User: The site on this bacterial outer-membrane lipoprotein carrier protein mixes nonpolar side chains with acidic and basic ones. How can a nanobody suit both kinds of surface?

Target: MLPALVSLVLPAEIRGTEAPPLEKLLADMQERYEKTGALKGHFIQEVTVKGSKKVEREEGTVYFRNPGRMAWHYEKPKAKKLIIGPKTSWLYVPEDHAVYVQNAESLLKSRLTMRFFTGLGKLREDFQVEYAKPNAVDKDGNPLLVLTPRDPGLGVSRLYLTIGKEDLQVHEVRFTDSYGNLTRVAFRDLKENVAIPDRTFSFRPPKGVEVLHLP

Starting nanobody: QVQLVESGGGLVQAGDSLRLSCAASGRTDGIYAIAWFRQAPGKEREFVAAIKWKDGTTYYADSVRGRFTISKDNAKNTVNLRMNSLKSEDTAIYYCAAMIFLFGGFYPDEGDYDYWGQGTQVTVSS

The predicted pose of the binder on its target:
């Protein structure tokens, strides 16, 4: 039997947390996503392989534009670009003097993490969403979410998100595969509604760059 | 623009060793990683081992760690899987796959691999 104050029960029953009701948080995140036409930030990507003490780190600048467009400009340790436009994706690898081209829909079908980042406004289509336990917020009051893929065949069991309490943007994503490898993507210096040229979400190969079509 | 050809499969007895080879040709300078996957009858394809093309860092599924070794022969552009102490559970079609780009640490995720070989059968009898 739920307590008499149903509208306050769920958040008041979560001990030591001040998290809003989950449905309200998700609705507020959706609203913020719809009002944020474009987003620019710095990203840090870290991969920790099970049984290894080495962390593979990359970082750079990321651009998002609704709906579903994004550009990842890897800057350190080596330059490369992953660009997802409305129909086409490009992976530009200057070291190879090549750009690898793929249908954007095909990329998103096969790569859950790419689909997650392009689908931030509709997370519940692909994932069941819950607050993390035992604490629904971190020490600074930022909501902590756990996303479970509805399709168990995609190789990721869960994604752990840190949501900024004030900007309602994803500040960090962590996920593990079934073999124990951990990936963390953290975002810093997020700027909403900055002017981002349309050409950011497409790619024109420089002279001398070979265009290669992935299957 | 990458072609992969597996070889070395066959019929062996439990406890035996076997060596698979994956010959890579074409634009091999663009490869980020090569992996072996396997698929037993009636089961989903599963990750076995991977090696980063340039630095040789290796990754293994728990079911094969300590028994299988993945390595790269730079002179021949081949990736080898040496399989020791084979068990009947290792019976499967073994596929070689190449990844051009990795986002995150999904070496076990077959969706991150862009090019695939046709497979080679390994059968371990008891």
């Amino acid at each position: 039997m739920l307590p008499a104050l149903v509208s306050l029960v769920l958040p008041a029953e979560i001990r030591g947390t001040e998290a809003p009701p989950l449905e309200k948080l998700l609705a507020d995140m959706q609203e913020r996503y719809e009002k944020t036409g474009a987003l620019k930030g710095h990203f840090i990507q870290e991969v920790t392989v099970k049984g290894s003490k080495k962390v593979e780190r990359e970082e750079g600048t990321v651009y998002f534009r609704n709906p579903g467009r994004m550009a990842w400009h890897y800057e350190k340790p080596k330059a490369k670009k992953l660009i997802i436009g409305p129909k086409t994706s490009w992976l530009y690898v200057p070291e190879d003097h090549a750009v690898y081209v793929q249908n954007a829909e095909s990329l998103l079908k096969s790569r859950l993490t790419m689909r997650f980042f392009t689908g931030l406004g509709k997370l519940r289509e692909d994932f069941q969403v819950e607050y993390a336990k035992p604490n629904a917020v971190d020490k600074d009051g930022n909501p902590l979410l756990v996303l479970t893929p509805r399709d168990p065949g995609l190789g990721v069991s869960r994604l752990y998100l840190t949501i900024g309490k004030e900007d309602l943007q994803v500040h960090e994503v962590r996920f593990t595969d079934s073999y124990g490898n951990l990936t963390r993507v953290a975002f810093r210096d997020l700027k909403e509604n900055v002017a981002i040229p349309d050409r950011t979400f497409s790619f024109r190969p420089p002279k001398g760059v070979e265009v290669l079509h992935l299957p | 623009q990458v072609q992969l050809v597996e070889s070395g499969g066959g019929l062996v007895q439990a406890g035996d060793s076997l060596r698979l080879s994956c010959a890579a040709s074409g634009r091999t300078d663009g490869i980020y990683a090569i992996a072996w996957f396997r698929q037993a009858p009636g089961k989903e394809r599963e990750f076995v081992a991977a090696i980063k093309w340039k630095d040789g860092t290796t990754y293994y599924a728990d079911s094969v760690r300590g028994r299988f070794t993945i390595s790269k022969d730079n002179a021949k552009n081949t990736v080898n899987l040496r399989m020791n102490s084979l068990k009947s559970e290792d019976t499967a079609i073994y596929y070689c796959a190449a990844m051009i780009f990795l986002f995150g640490g999904f070496y076990p995720d077959e969706g991150d691999y862009d090019y695939w070989g046709q497979g080679t059968q390994v059968t371990v009898s008891s």

Model: Each mutant tests that against the template, the best design so far. All structures and binding effects are computed estimates, untested by experiment. Mutations are in the nanobody, numbered sequentially rather than by an antibody scheme.

User: What does p.Phe103Ser do?

Model: It ranks far lower. In CDR3, Phe103 rests against target Gln45, Trp72, Thr113, Met114 and Phe117. With serine, no reliable pose emerges, probably because a small polar group cannot cover that largely hydrophobic surface.

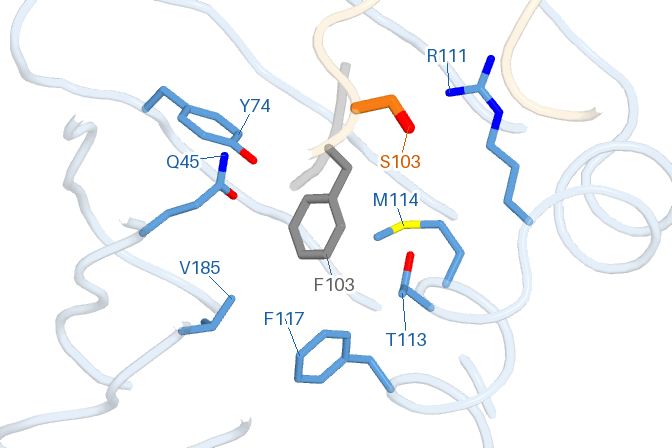
p.Phe103Ser overlaid on the template pose, with the old side chain gray, the new orange, and target residues including Met114 and Phe117 blue. Here and below, any dashes link polar atoms that lie close in one sampled model; some don't hold up in repeat predictions, and the text doesn't count them.

User: And p.Gly104Leu next door?

Model: This is predicted to improve binding and becomes the template. Glycine only grazes target Gln45 and Thr183, whereas leucine packs against both, plus Trp72, Thr113, Phe117 and Val185. Filling that space apparently outweighs the hydrogen bonds lost from binder Tyr59 and Phe101.

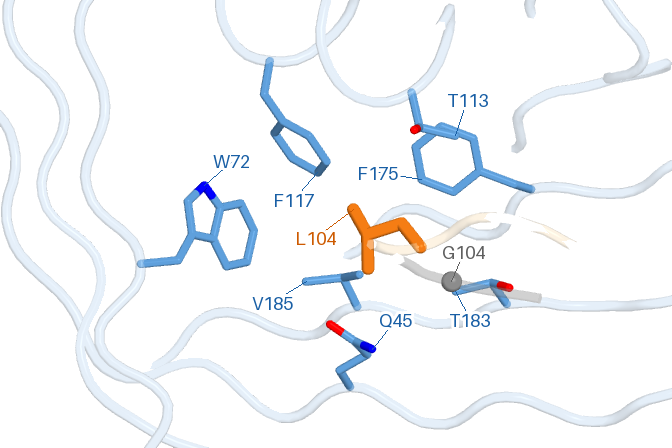
p.Gly104Leu with target Trp72, Phe117 and Val185.

User: What about p.Asp55Ala/p.Thr57Arg/p.Phe103Leu?

Model: It is a much poorer predicted binder, with a different pose. In CDR2, Ala55 loses an internal salt bridge to Lys54, and Arg57 hydrogen-bonds to the target's Glu95 backbone. Leu103 keeps target Met114 but trades Met70, Trp72 and Leu82 for Leu107 and Arg111. Losing the ring may matter, though the mutations are not separated.

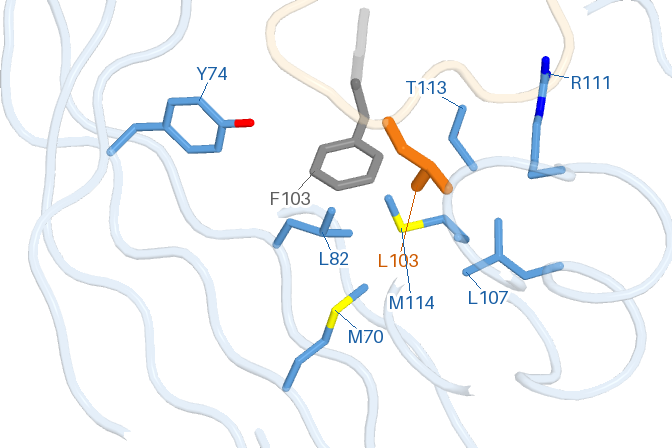
p.Phe103Leu with target Leu82, Leu107 and Met114.

User: How does p.Leu102Val/p.Phe103Arg/p.Leu104Arg fare?

Model: It ranks far lower and cannot be placed reliably. Binder Leu102 makes little contact in the template, but Phe103 and Leu104 both lie against target Trp72 and its nonpolar neighbors. Burying positive charges there is probably costly.

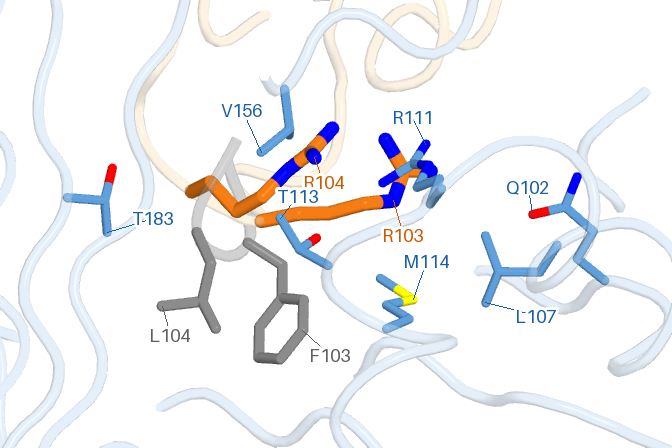
p.Phe103Arg/p.Leu104Arg overlaid on the template pose, with target Arg111, Thr113 and Met114.

User: And p.Arg27Ser/p.Phe106Leu/p.Tyr107Phe?

Model: These are expected to reduce affinity. In CDR1, Ser27 gives up arginine's salt bridge to target Glu210 and hydrogen bond to the Asp96 backbone. In CDR3, Leu106 keeps target Val156, Phe175 and Asp177 but loses Thr176 and Asn181 through Thr183. Position 107 makes little contact either way, so the other losses are likelier causes.

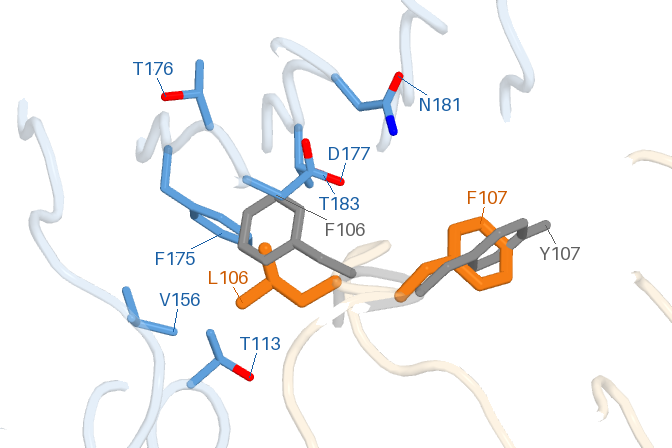
p.Phe106Leu/p.Tyr107Phe with target Val156, Phe175 and Asp177.

User: What happens with p.Phe103Val?

Model: The mutant ranks lower. Valine retains target Leu82 and Met114 but no longer reaches Met70 or Trp72, and binder Leu104 also loses some packing. Hydrophobicity alone seems insufficient without the ring's size and shape.

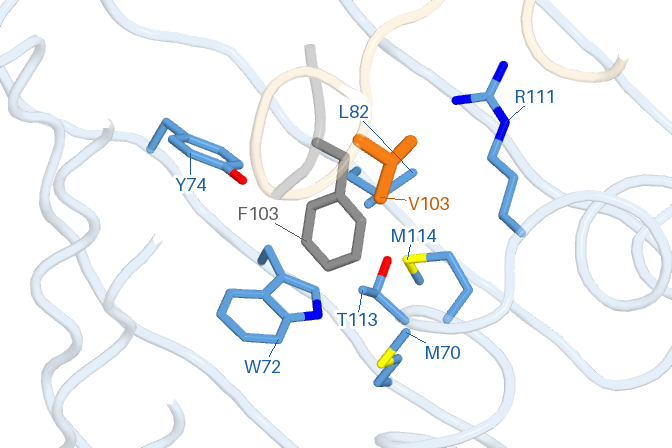
p.Phe103Val with target Met70, Trp72, Leu82 and Met114.

User: And p.Asp112Ser?

Model: Predicted binding is about the same, so the template stays. This CDR3 position loses its salt bridge to target Arg111, while binder Tyr59 and Tyr107 gain hydrogen bonds to target Glu56, perhaps compensating.

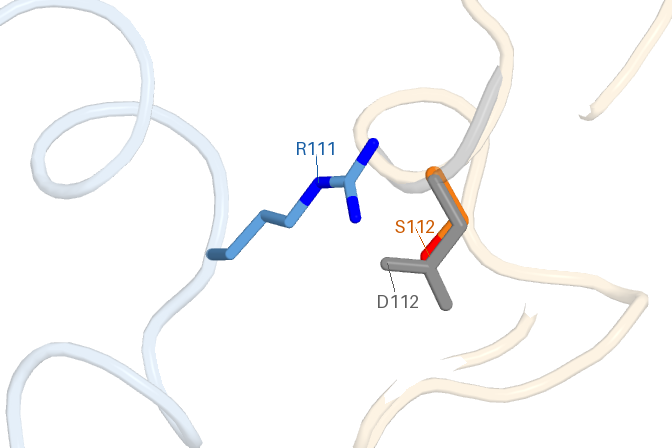
p.Asp112Ser with target Arg111.

User: What about p.Leu104Gly/p.Phe106Tyr/p.Asp114Glu?

Model: This is predicted to impair binding severely, leaving no dependable pose. Glycine removes the useful leucine, tyrosine adds a hydroxyl to a closely packed ring, and glutamate lengthens the acid paired with target Arg111. Each mutation's share is unclear.

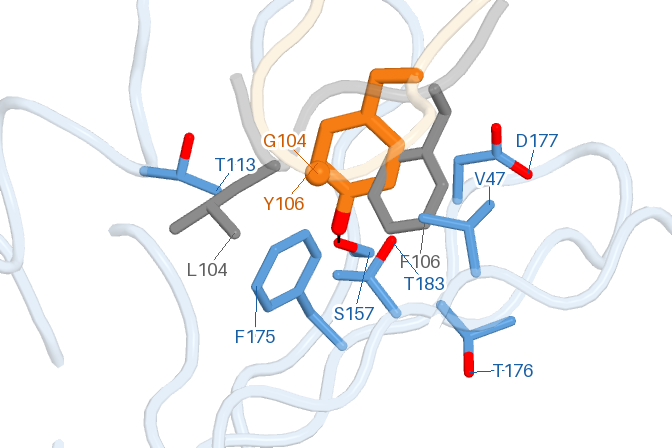
p.Leu104Gly/p.Phe106Tyr with target Thr113, Phe175 and Thr183.

User: How does p.Lys52Asp/p.Leu102Ser/p.Pro108Ser compare?

Model: It ranks about level and is not kept. In CDR2, Asp52 replaces a salt bridge to target Glu56 with a like-charge encounter. Position 102 still makes little contact, while Ser108 in CDR3 adds hydrogen bonds to target Asp177 and Asn181. A gain and a loss may cancel.

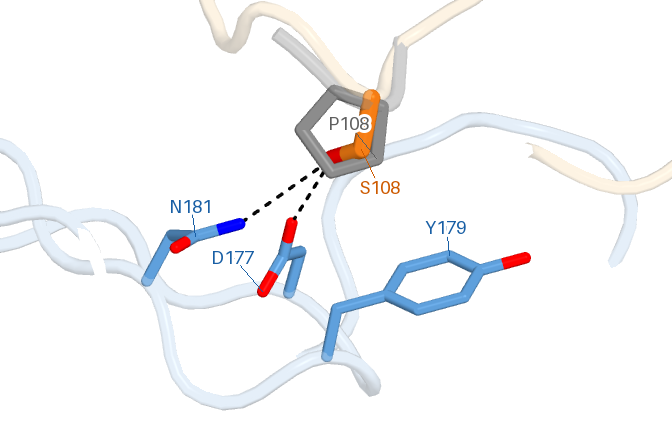
p.Pro108Ser with target Asp177, Tyr179 and Asn181.

User: And p.Gly111Trp?

Model: It is a poorer predicted binder. This CDR3 tryptophan leans on target Ser110 but loses glycine's backbone hydrogen bond to Arg111. Binder Phe101 and Phe106 also shed contacts, suggesting that the bulk disturbs the loop.

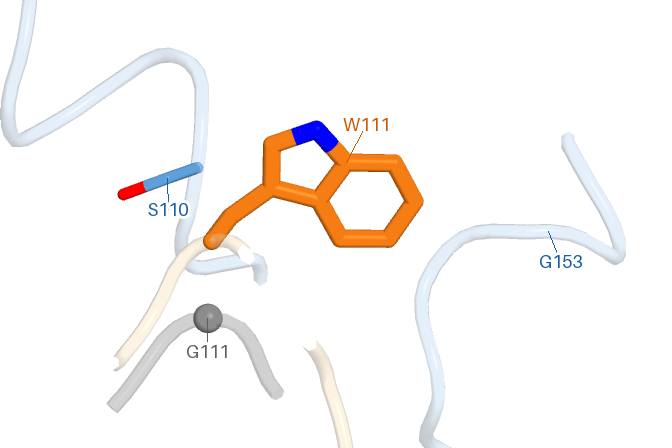
p.Gly111Trp with target Ser110 and Gly153.

User: What does p.Tyr32Arg do?

Model: Expected affinity hardly changes, and the template stands. This CDR1 position exchanges a hydrogen bond to target Glu56 for a salt bridge to Asp96, while binder Phe101 changes partners. The trade appears even.

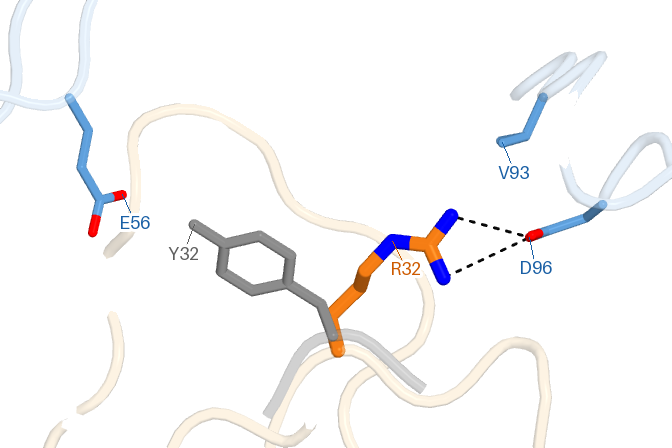
p.Tyr32Arg with target Glu56, Val93 and Asp96.

User: What about p.Asp29Ser/p.Asp109Leu/p.Gly111Gln?

Model: The mutant ranks higher and becomes the template. Ser29 in CDR1 removes a negative charge near target Asp96. Leu109 meets target Gly155, where aspartate only brushed Leu154. Unlike tryptophan, Gln111 keeps the backbone hydrogen bond to target Arg111 while packing against Ser110, and it also bonds to the Gly153 backbone. Any of these could contribute.

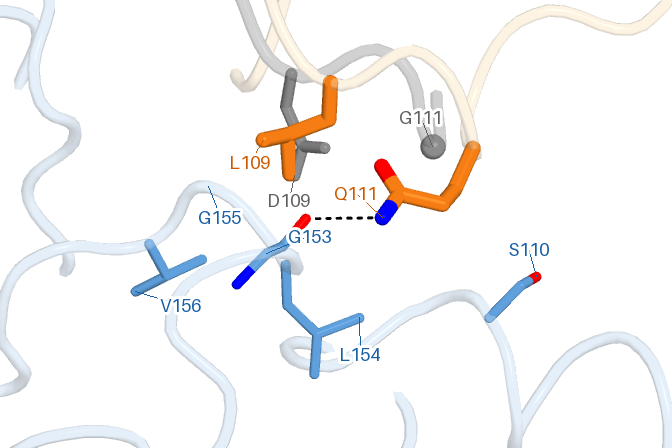
p.Asp109Leu/p.Gly111Gln with target Ser110, Gly153 and Gly155.

User: And p.Pro108Ser by itself?

Model: It is expected to enhance affinity and is carried forward. Serine preserves proline's contact with target Tyr179 and adds hydrogen bonds to Asp177 and Asn181. Binder Phe103 also shifts from target Trp72 toward Lys80, Lys81 and Leu91. The earlier companion mutations may have masked this benefit, although the template also differs.

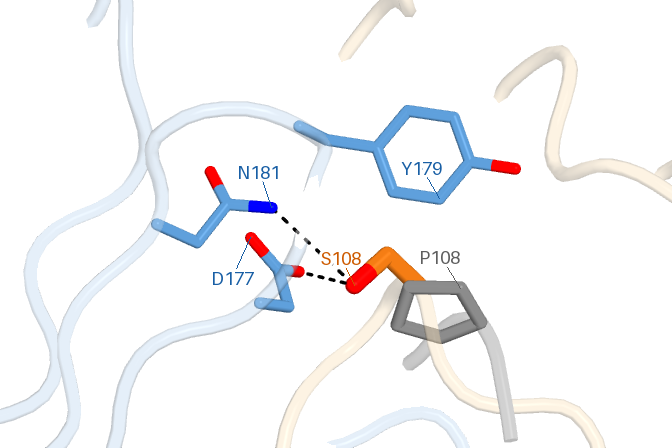
p.Pro108Ser with target Asp177, Tyr179 and Asn181.

User: How about p.Lys54Arg?

Model: Its rank is essentially unchanged, so lysine stays. Either side chain at this CDR2 position forms a salt bridge with target Glu95.

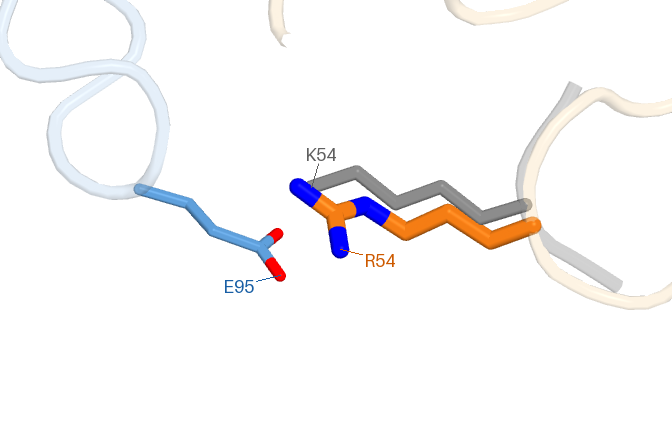
p.Lys54Arg with target Glu95.

User: Which design is best overall?

Model: The one carrying p.Asp29Ser/p.Gly104Leu/p.Pro108Ser/p.Asp109Leu/p.Gly111Gln. It ranks far higher than the start, with a confidently predicted interface.

Final nanobody: QVQLVESGGGLVQAGDSLRLSCAASGRTSGIYAIAWFRQAPGKEREFVAAIKWKDGTTYYADSVRGRFTISKDNAKNTVNLRMNSLKSEDTAIYYCAAMIFLFLGFYSLEQDYDYWGQGTQVTVSS

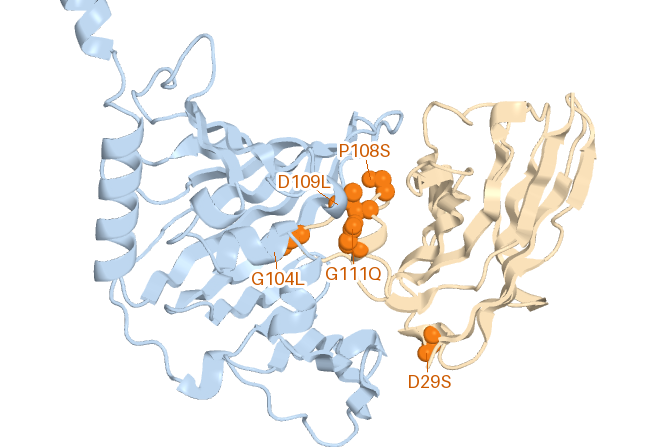
The final complex, with the target pale blue, the binder pale orange and side chains that differ from the start as orange spheres.

User: What does this target want from a binder?

Model: The predictions favor a hydrophobic CDR3 core: an aromatic ring at 103, leucine at 104 against target Trp72 and Phe117, and probably phenylalanine at 106 beside target Phe175. Next to that core, they favor a small hydrogen-bonding residue at 108. Ser29, Leu109 and Gln111 are supported as a group.

The surrounding charges appear more forgiving, since position 54 accepts lysine or arginine and 112 tolerates serine. Binder Arg27 and Lys52 pair with target acids and seem worth keeping, though neither is tested alone. The predictions argue against shrinking 103 or 104, putting charge into that pair, or placing a bulky ring at 111.